User: What is the target?

Expert: It is the omega subunit of DNA-directed RNA polymerase from Bacillota, a small component of the enzyme that transcribes genes.

User: Here is the target sequence: MGKQQPSVDQIIEEIGGSRYTLVIAAAKRARKITEGEPAMAKPLSNKPVLIALQEIADGKVKWEEPKTGIK

And here is the starting minibinder: SLELREIPVDAPVRSPEAREALVRALGPFFSPDQIDEILDEARRAAAAADAAAFERTLTDKDGRPVTVDALVVRDEDPDGEPRLLIAFIIHP

In silico complex, binder last:
Amino acid sequence: MGKQQPSVDQIIEEIGGSRYTLVIAAAKRARKITEGEPAMAKPLSNKPVLIALQEIADGKVKWEEPKTGIK
Amino acid sequence: SLELREIPVDAPVRSPEAREALVRALGPFFSPDQIDEILDEARRAAAAADAAAFERTLTDKDGRPVTVDALVVRDEDPDGEPRLLIAFIIHP
Repeated sequence: MGKQQPSVDQIIEEIGGSRYTLVIAAAKRARKITEGEPAMAKPLSNKPVLIALQEIADGKVKWEEPKTGIK
Repeated sequence: SLELREIPVDAPVRSPEAREALVRALGPFFSPDQIDEILDEARRAAAAADAAAFERTLTDKDGRPVTVDALVVRDEDPDGEPRLLIAFIIHP
């Protein structure tokens, strides 16, 4: 069994989208955690970017991909 | 003053474009030598895992401490060339 850190391949397989979009979503959520918003996952790390990635993997981040024409 | 921002980078791992992208993104905050240190750590992180994170606290151009949090994700282009996908969060 592998390490406990989130697998990007598994996340993309489950929720779709691109690795680029995932990285941006994780960074935007990590920024909010860094600014003081409470984390929504039990982190395997105290690094906000990994916490955010775990939240996305857990399906707890309500993030909409930017759609053409939607603002 | 320094704003908390995510800064994306998407470039081939072994290319001058990776460095150029970091210089464009981080140059307002850090010297070329500091950027080279960040790039070297990002390349090591990408070699170690498909997703990795690192944190560095550096002294910016104004002499103030600034923290760089990085999420590094390894990717491949259609030719099989490894690529770095990095998001930086820059904060005091």

Where do they meet?

Expert: The binder lays a four-stranded sheet against a mostly helical face of the target. Nonpolar target residues such as V23, I24, A27, A30, V49 and L50 are bordered by charged R19, K28, R31 and K47. All structures and binding outcomes here come from computation, with nothing measured.

User: Is binding enhanced by L4T/A51E/L85H?

Expert: No, predicted binding is essentially unaltered, so the starting design remains the running best. In the binder's opening loop, T4 still meets target T34 and E35 but lacks leucine's packing and backbone hydrogen bond with R31. On strand 2, E51 reaches target S7 and V8, which alanine hardly approaches. On strand 4, H85 keeps target R19 and Y20 and adds V23. Gains and losses may cancel.

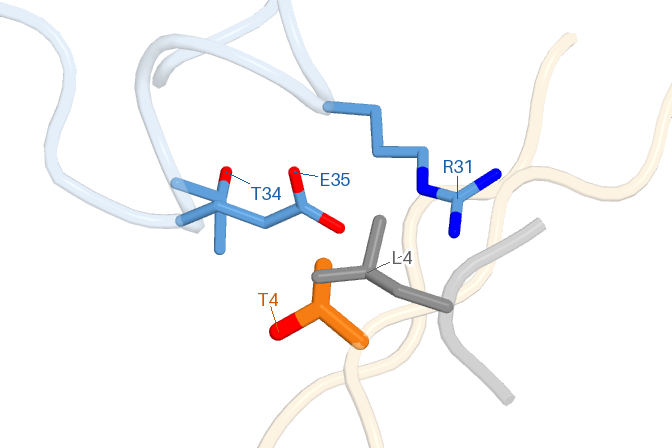
Binder L4T beside target R31, T34 and E35, with the old side chain gray, the new one orange and target residues blue. In every panel, a dashed line is a polar contact in that particular model; only those that persist from model to model count as bonds in the text.

User: Is D50N/P78D/H91E better, worse or a tie?

Expert: Much worse in the prediction, with no reliable placement on the target. The binder's loop residue D50 sits near target D9, so asparagine should relieve repulsion, and loop residue P78 has no consistent contact. Binder H91 rests on target T34, where glutamate might be repelled by neighboring E35, but the cause is unresolved.

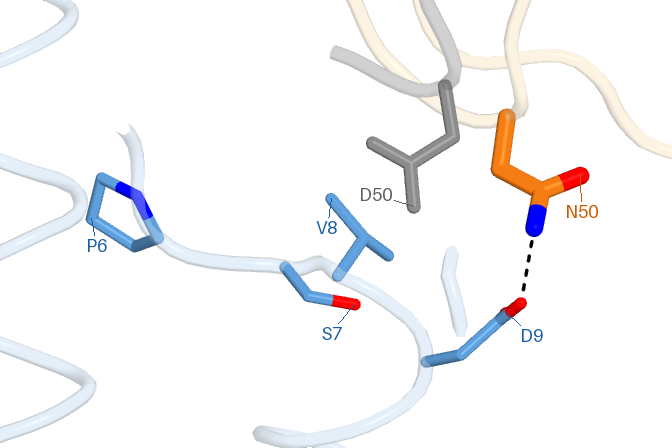
Binder D50N near target P6, S7, V8 and D9.

User: How would binding shift with L4W/D75Y/A87D?

Expert: It would likely weaken sharply, as no dependable complex is predicted. Tryptophan adds bulk to the loop, tyrosine removes binder D75's salt bridge to target R19, and aspartate on strand 4 puts a charge by nonpolar target V23 and A27. Any of these could be responsible.

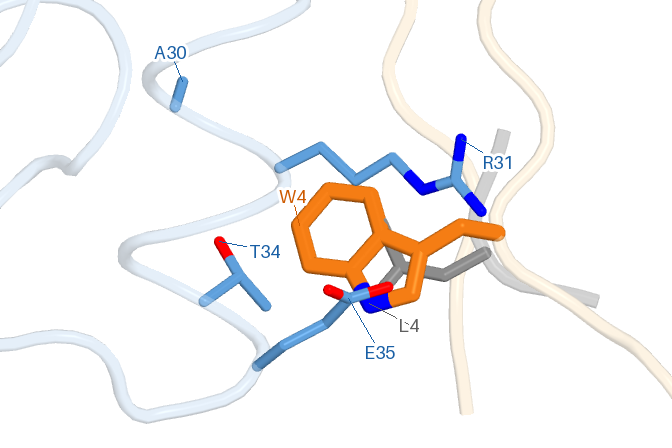
Binder L4W, overlaid on the earlier design's pose, with target A30, R31, T34 and E35.

User: Would L4T/D10S/E55D strengthen the grip?

Expert: Yes, it strengthens predicted binding and becomes the running best. On strand 2, binder D55 forms a salt bridge with target K47, which the longer glutamate only brushes. This time T4 preserves the backbone hydrogen bond to target R31, and S10 takes over aspartate's contact with target Y20. Binder D75 loses its bridge to target R19. The K47 pairing may help, though no mutation can be credited alone.

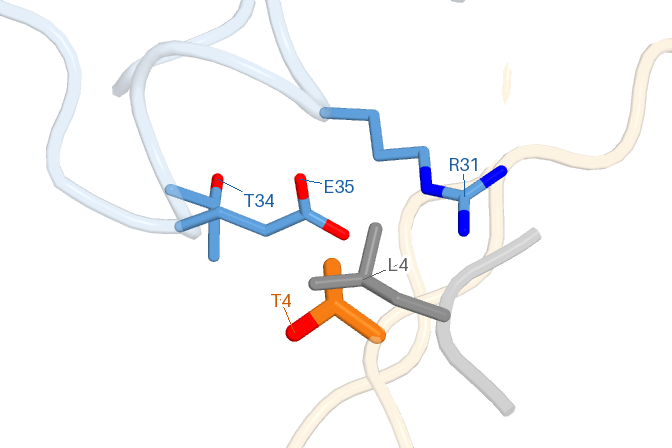
Binder L4T next to target R31, T34 and E35.

User: Does P8L/L71K/A87Q enhance binding?

Expert: No, predicted binding is greatly diminished, and the binder finds no trustworthy position. In the running best, binder P8, L71 and A87 touch target I24, V49 and A27, respectively. Those partners are all nonpolar, so burying a charged lysine and a larger, polar glutamine is plausibly costly.

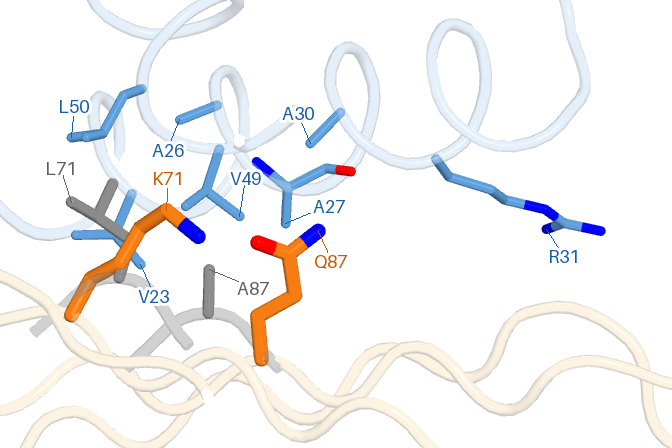
Binder L71K and A87Q, overlaid on the earlier design's pose, near target V23, A27, A30, V49 and L50.

User: Better, worse or tie for A70K/L71Y/V73A?

Expert: Far worse, with no convincing pose predicted. All three lie on the binder's strand 3. A70 only grazes target V49, L71 packs against it, and V73 covers target V8 and V23. A tyrosine ring may crowd one spot while alanine leaves a gap at another.

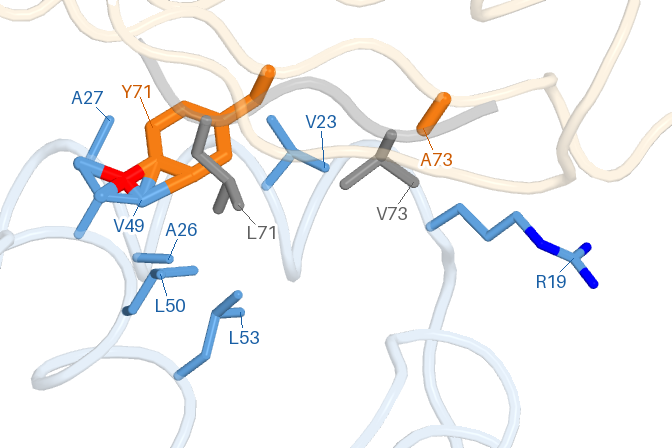
Binder L71Y and V73A facing target R19, V23, A27, V49, L50 and L53.

User: What would P8V do to binding?

Expert: It would probably strengthen it, and this becomes the running best. On strand 1, proline touches target I24, whereas valine reaches V23 as well. As the only mutation, it earns the credit. Its branched side chain likely covers this nonpolar patch better, and valine also suits a strand better than proline does.

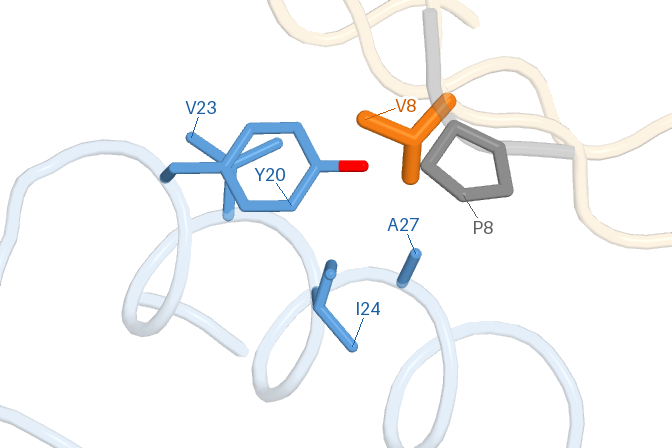
Binder P8V with target Y20, V23, I24 and A27.

User: Would A45L/A51E/L85H tighten the hold?

Expert: No, predicted binding stays roughly where it is, and the mutations are not kept. Binder position 45, in helix 2, makes no lasting contact either way. E51 gains packing against target V8, and H85 meets the same target residues as leucine: R19, Y20 and V23. Binder D50 loses a salt bridge to target R19, perhaps offsetting the gain.

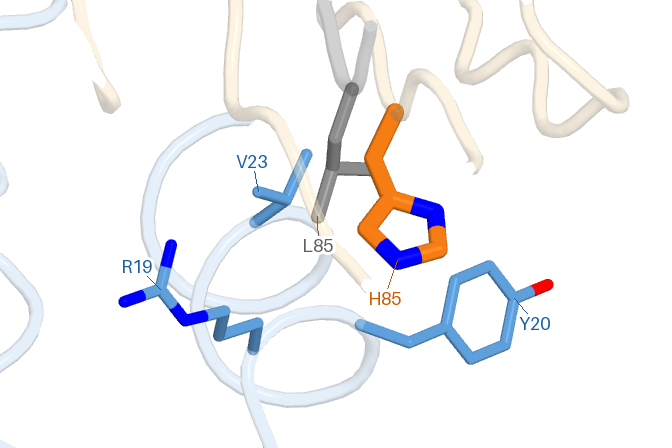
Binder L85H against target R19, Y20 and V23.

User: Is binding enhanced by T4A/L71Y/L85F?

Expert: No, it is predicted to drop steeply, leaving no credible pose. Alanine trims the binder side chain lying along target R31, T34 and E35, while aromatic rings replace the leucines facing target V49 and the R19, Y20 and V23 patch. L71Y also appears in an earlier large loss, making it a suspect, though this step cannot isolate it.

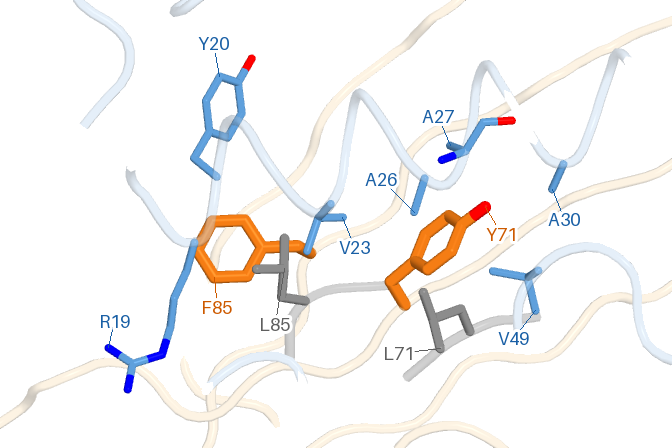
Binder L71Y and L85F near target R19, Y20, V23, A27 and V49.

User: How would you tag E6D/A51E/H91S?

Expert: Better, by the prediction, and it becomes the running best. On strand 1, binder D6 keeps glutamate's packing on target A27, K28 and R31, while the salt bridge moves from K28 to R31. Binder E51 now lies against target S7 and V8 and hydrogen bonds to that valine's backbone. S91 largely lets go of target T34. Binder D75 regains its bridge to target R19, as D50 and R74 lose their polar links to it. A51E also features in two ties, so its benefit may depend on its companions.

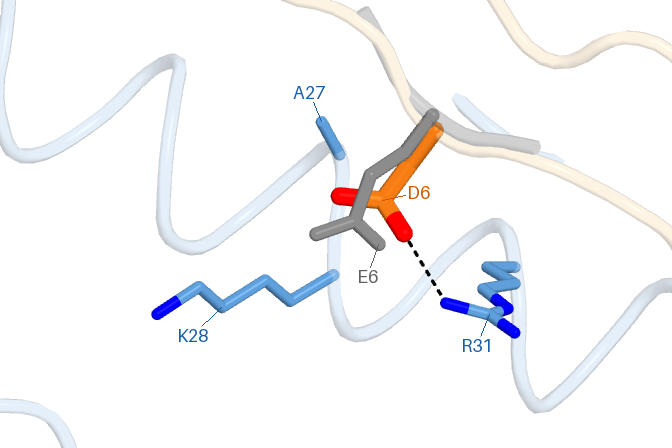
Binder E6D beside target A27, K28 and R31.

User: How would binding shift with D6Y/A53W/D75Q?

Expert: It would likely weaken a great deal. Binder Y6 retains the packing but cannot form a salt bridge with target R31, and Q75 gives up the bridge to target R19, hardly touching it. W53 adds target K47 to alanine's contact with L50. Extra bulk apparently cannot make up for the lost charge pairs.

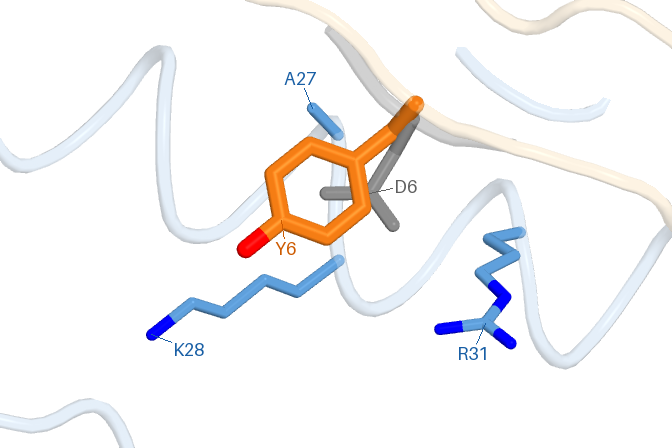
Binder D6Y alongside target A27, K28 and R31.

User: Would E3D/D6E/A53E strengthen the grip?

Expert: No, predicted binding hardly moves, so the running best stands. Binder position 3 loses only a glancing contact with target R31, and E6 keeps aspartate's packing and its R31 bridge. Binder E53 trades target L50 for K47. Either acid seems workable at position 6.

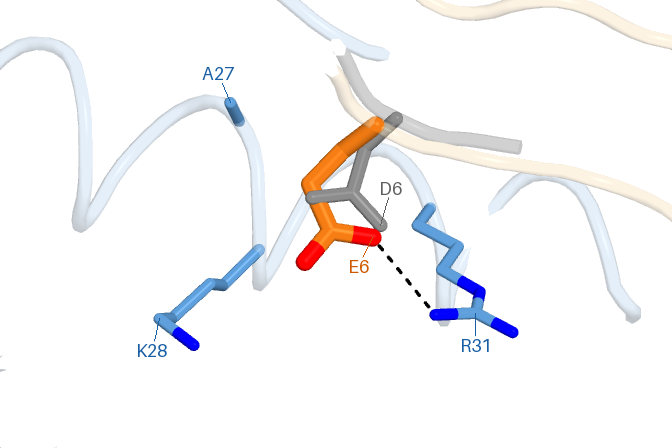
Binder D6E with target A27, K28 and R31.

User: Does E51L/F88L/I89A enhance binding?

Expert: No, predicted binding is heavily diminished. Binder L51 touches target V8 and L53 but lacks glutamate's hydrogen bond, and position 88 has little contact either way. On strand 4, binder I89 spans target A27, A30, R31 and T34, whereas alanine reaches only A30. Binder D75 also loses its salt bridge. These losses seem to outweigh new contacts from binder D50 and D69.

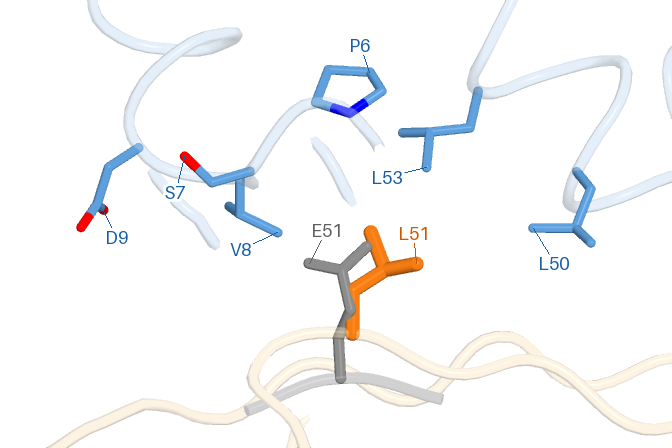
Binder E51L near target S7, V8, D9, L50 and L53.

User: Better, worse or tie for I89T?

Expert: Much worse in the prediction. Isoleucine's broad contact with the target helix dwindles to light touches on target A30, T34 and V49, and binder V8 slips off target V23. Threonine is branched too, but smaller and polar, so this lone mutation suggests the position needs a sizeable hydrophobic side chain.

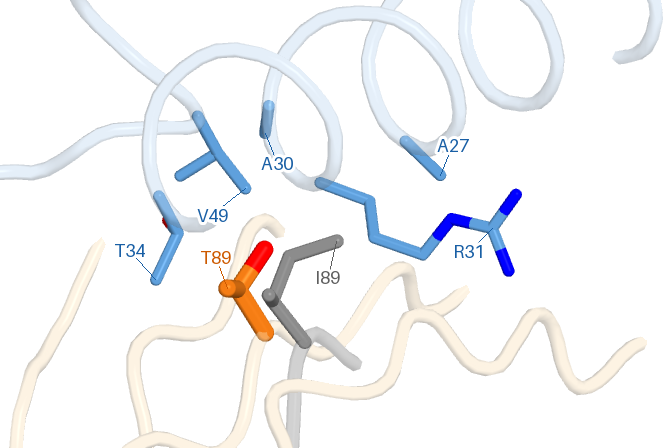
Binder I89T facing target A27, A30, R31, T34 and V49.

User: What would D6E/S10E/E51A do to binding?

Expert: It would likely weaken it severely. Binder E6 bridges to both target K28 and R31, but E10 scarcely meets target Y20, where serine rests. A51 loses glutamate's contacts with target S7 and V8, making a backbone hydrogen bond to Q5 instead. Since D6E appears in a tie, the other two mutations are likelier causes.

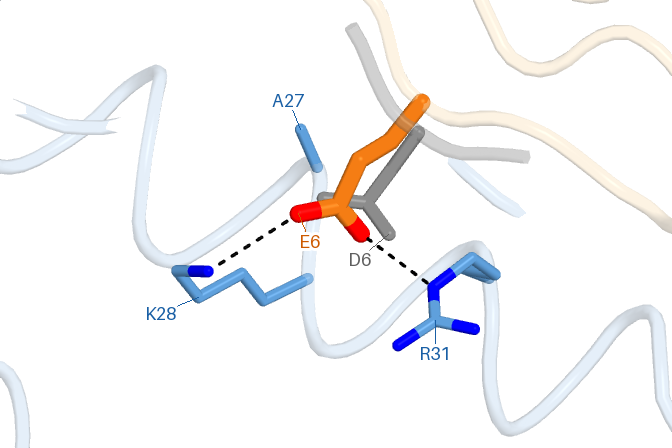
Binder D6E next to target A27, K28 and R31.

User: Would T4E strengthen the hold?

Expert: No, it greatly weakens the predicted grip, and no reliable pose remains. Binder T4 packs against target R31, T34 and E35, with its backbone hydrogen bonded to R31. Glutamate might seem a good partner for that arginine, but it also brings negative charge near E35. Repulsion could explain why uncharged leucine and threonine fit while glutamate does not.

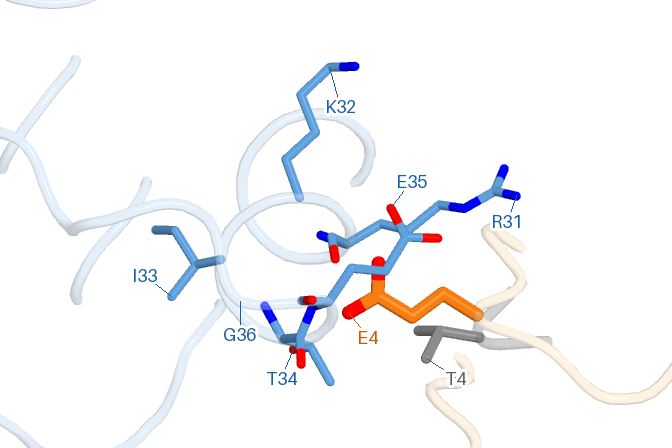
Binder T4E, overlaid on the earlier design's pose, with target R31 through G36.

User: Is binding enhanced by D6V/I89L/S91Q?

Expert: No, predicted binding is diminished, though less drastically. Binder V6 loses the salt bridge to target R31 and the contact with K28. L89 holds target A27, A30 and R31 but misses T34, which Q91 picks up. Binder T4 also comes away from target T34 and E35. Leucine preserves much of the packing, which may limit the damage.

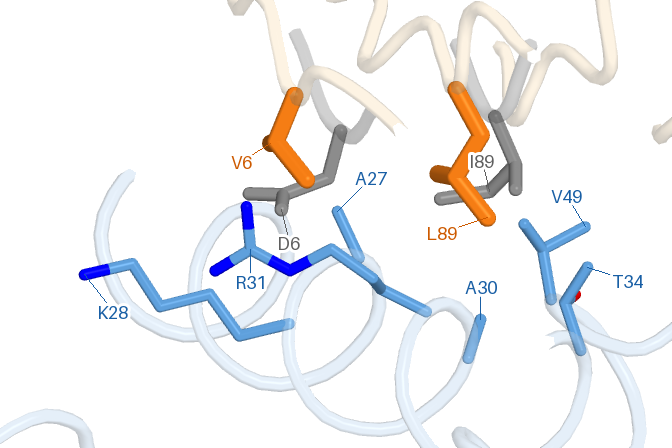
Binder I89L and D6V beside target A27, K28, A30, R31, T34 and V49.

User: How would you tag L71Y?

Expert: Far worse, with no dependable complex predicted. Binder L71 nestles against target V49 and L53, and tyrosine's rigid ring and hydroxyl probably cannot fit this nonpolar space. Being so damaging alone, it could account for both earlier losses that include it.

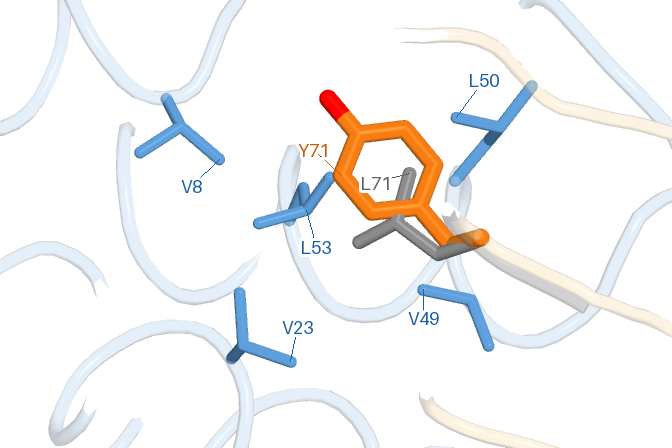
Binder L71Y among target V8, V23, V49, L50 and L53.

User: Which design is best overall?

Expert: The one carrying L4T/E6D/P8V/D10S/A51E/E55D/H91S. It has a confidently modelled interface and is predicted to bind far better than the start.

Its sequence is: SLETRDIVVSAPVRSPEAREALVRALGPFFSPDQIDEILDEARRAAAAADEAAFDRTLTDKDGRPVTVDALVVRDEDPDGEPRLLIAFIISP

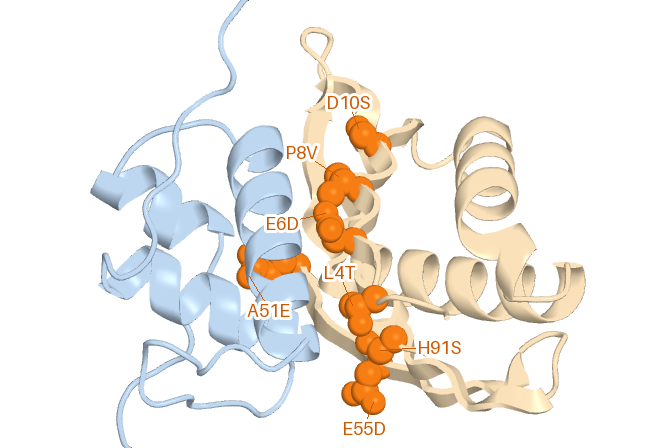
The final complex, with the target pale blue, the binder pale orange and side chains that differ from the start as orange spheres.

User: What does this target want from a binder?

Expert: The predictions favor a closely fitted hydrophobic center: binder V8 on target V23 and I24, L71 on target V49 and L53, and I89 along the target helix from A27 to T34. Single mutations support these three choices. Binder L85 covers target R19, Y20 and V23, where histidine also seems tolerated.

Around that center, they favor acids: binder D6 or E6 for target R31, D55 for target K47, D75 for target R19, and E51 for the backbone of target V8. That evidence is less direct, since it comes from combined mutations. Uncharged T4 suits the spot by target E35, and small S10 sits well on target Y20.

They disfavor glutamate at binder position 4, tyrosine at 71 and a smaller or polar residue at 89. More tentatively, they argue against burying charges at 71 or 87 and against removing the acids that face the target's arginines.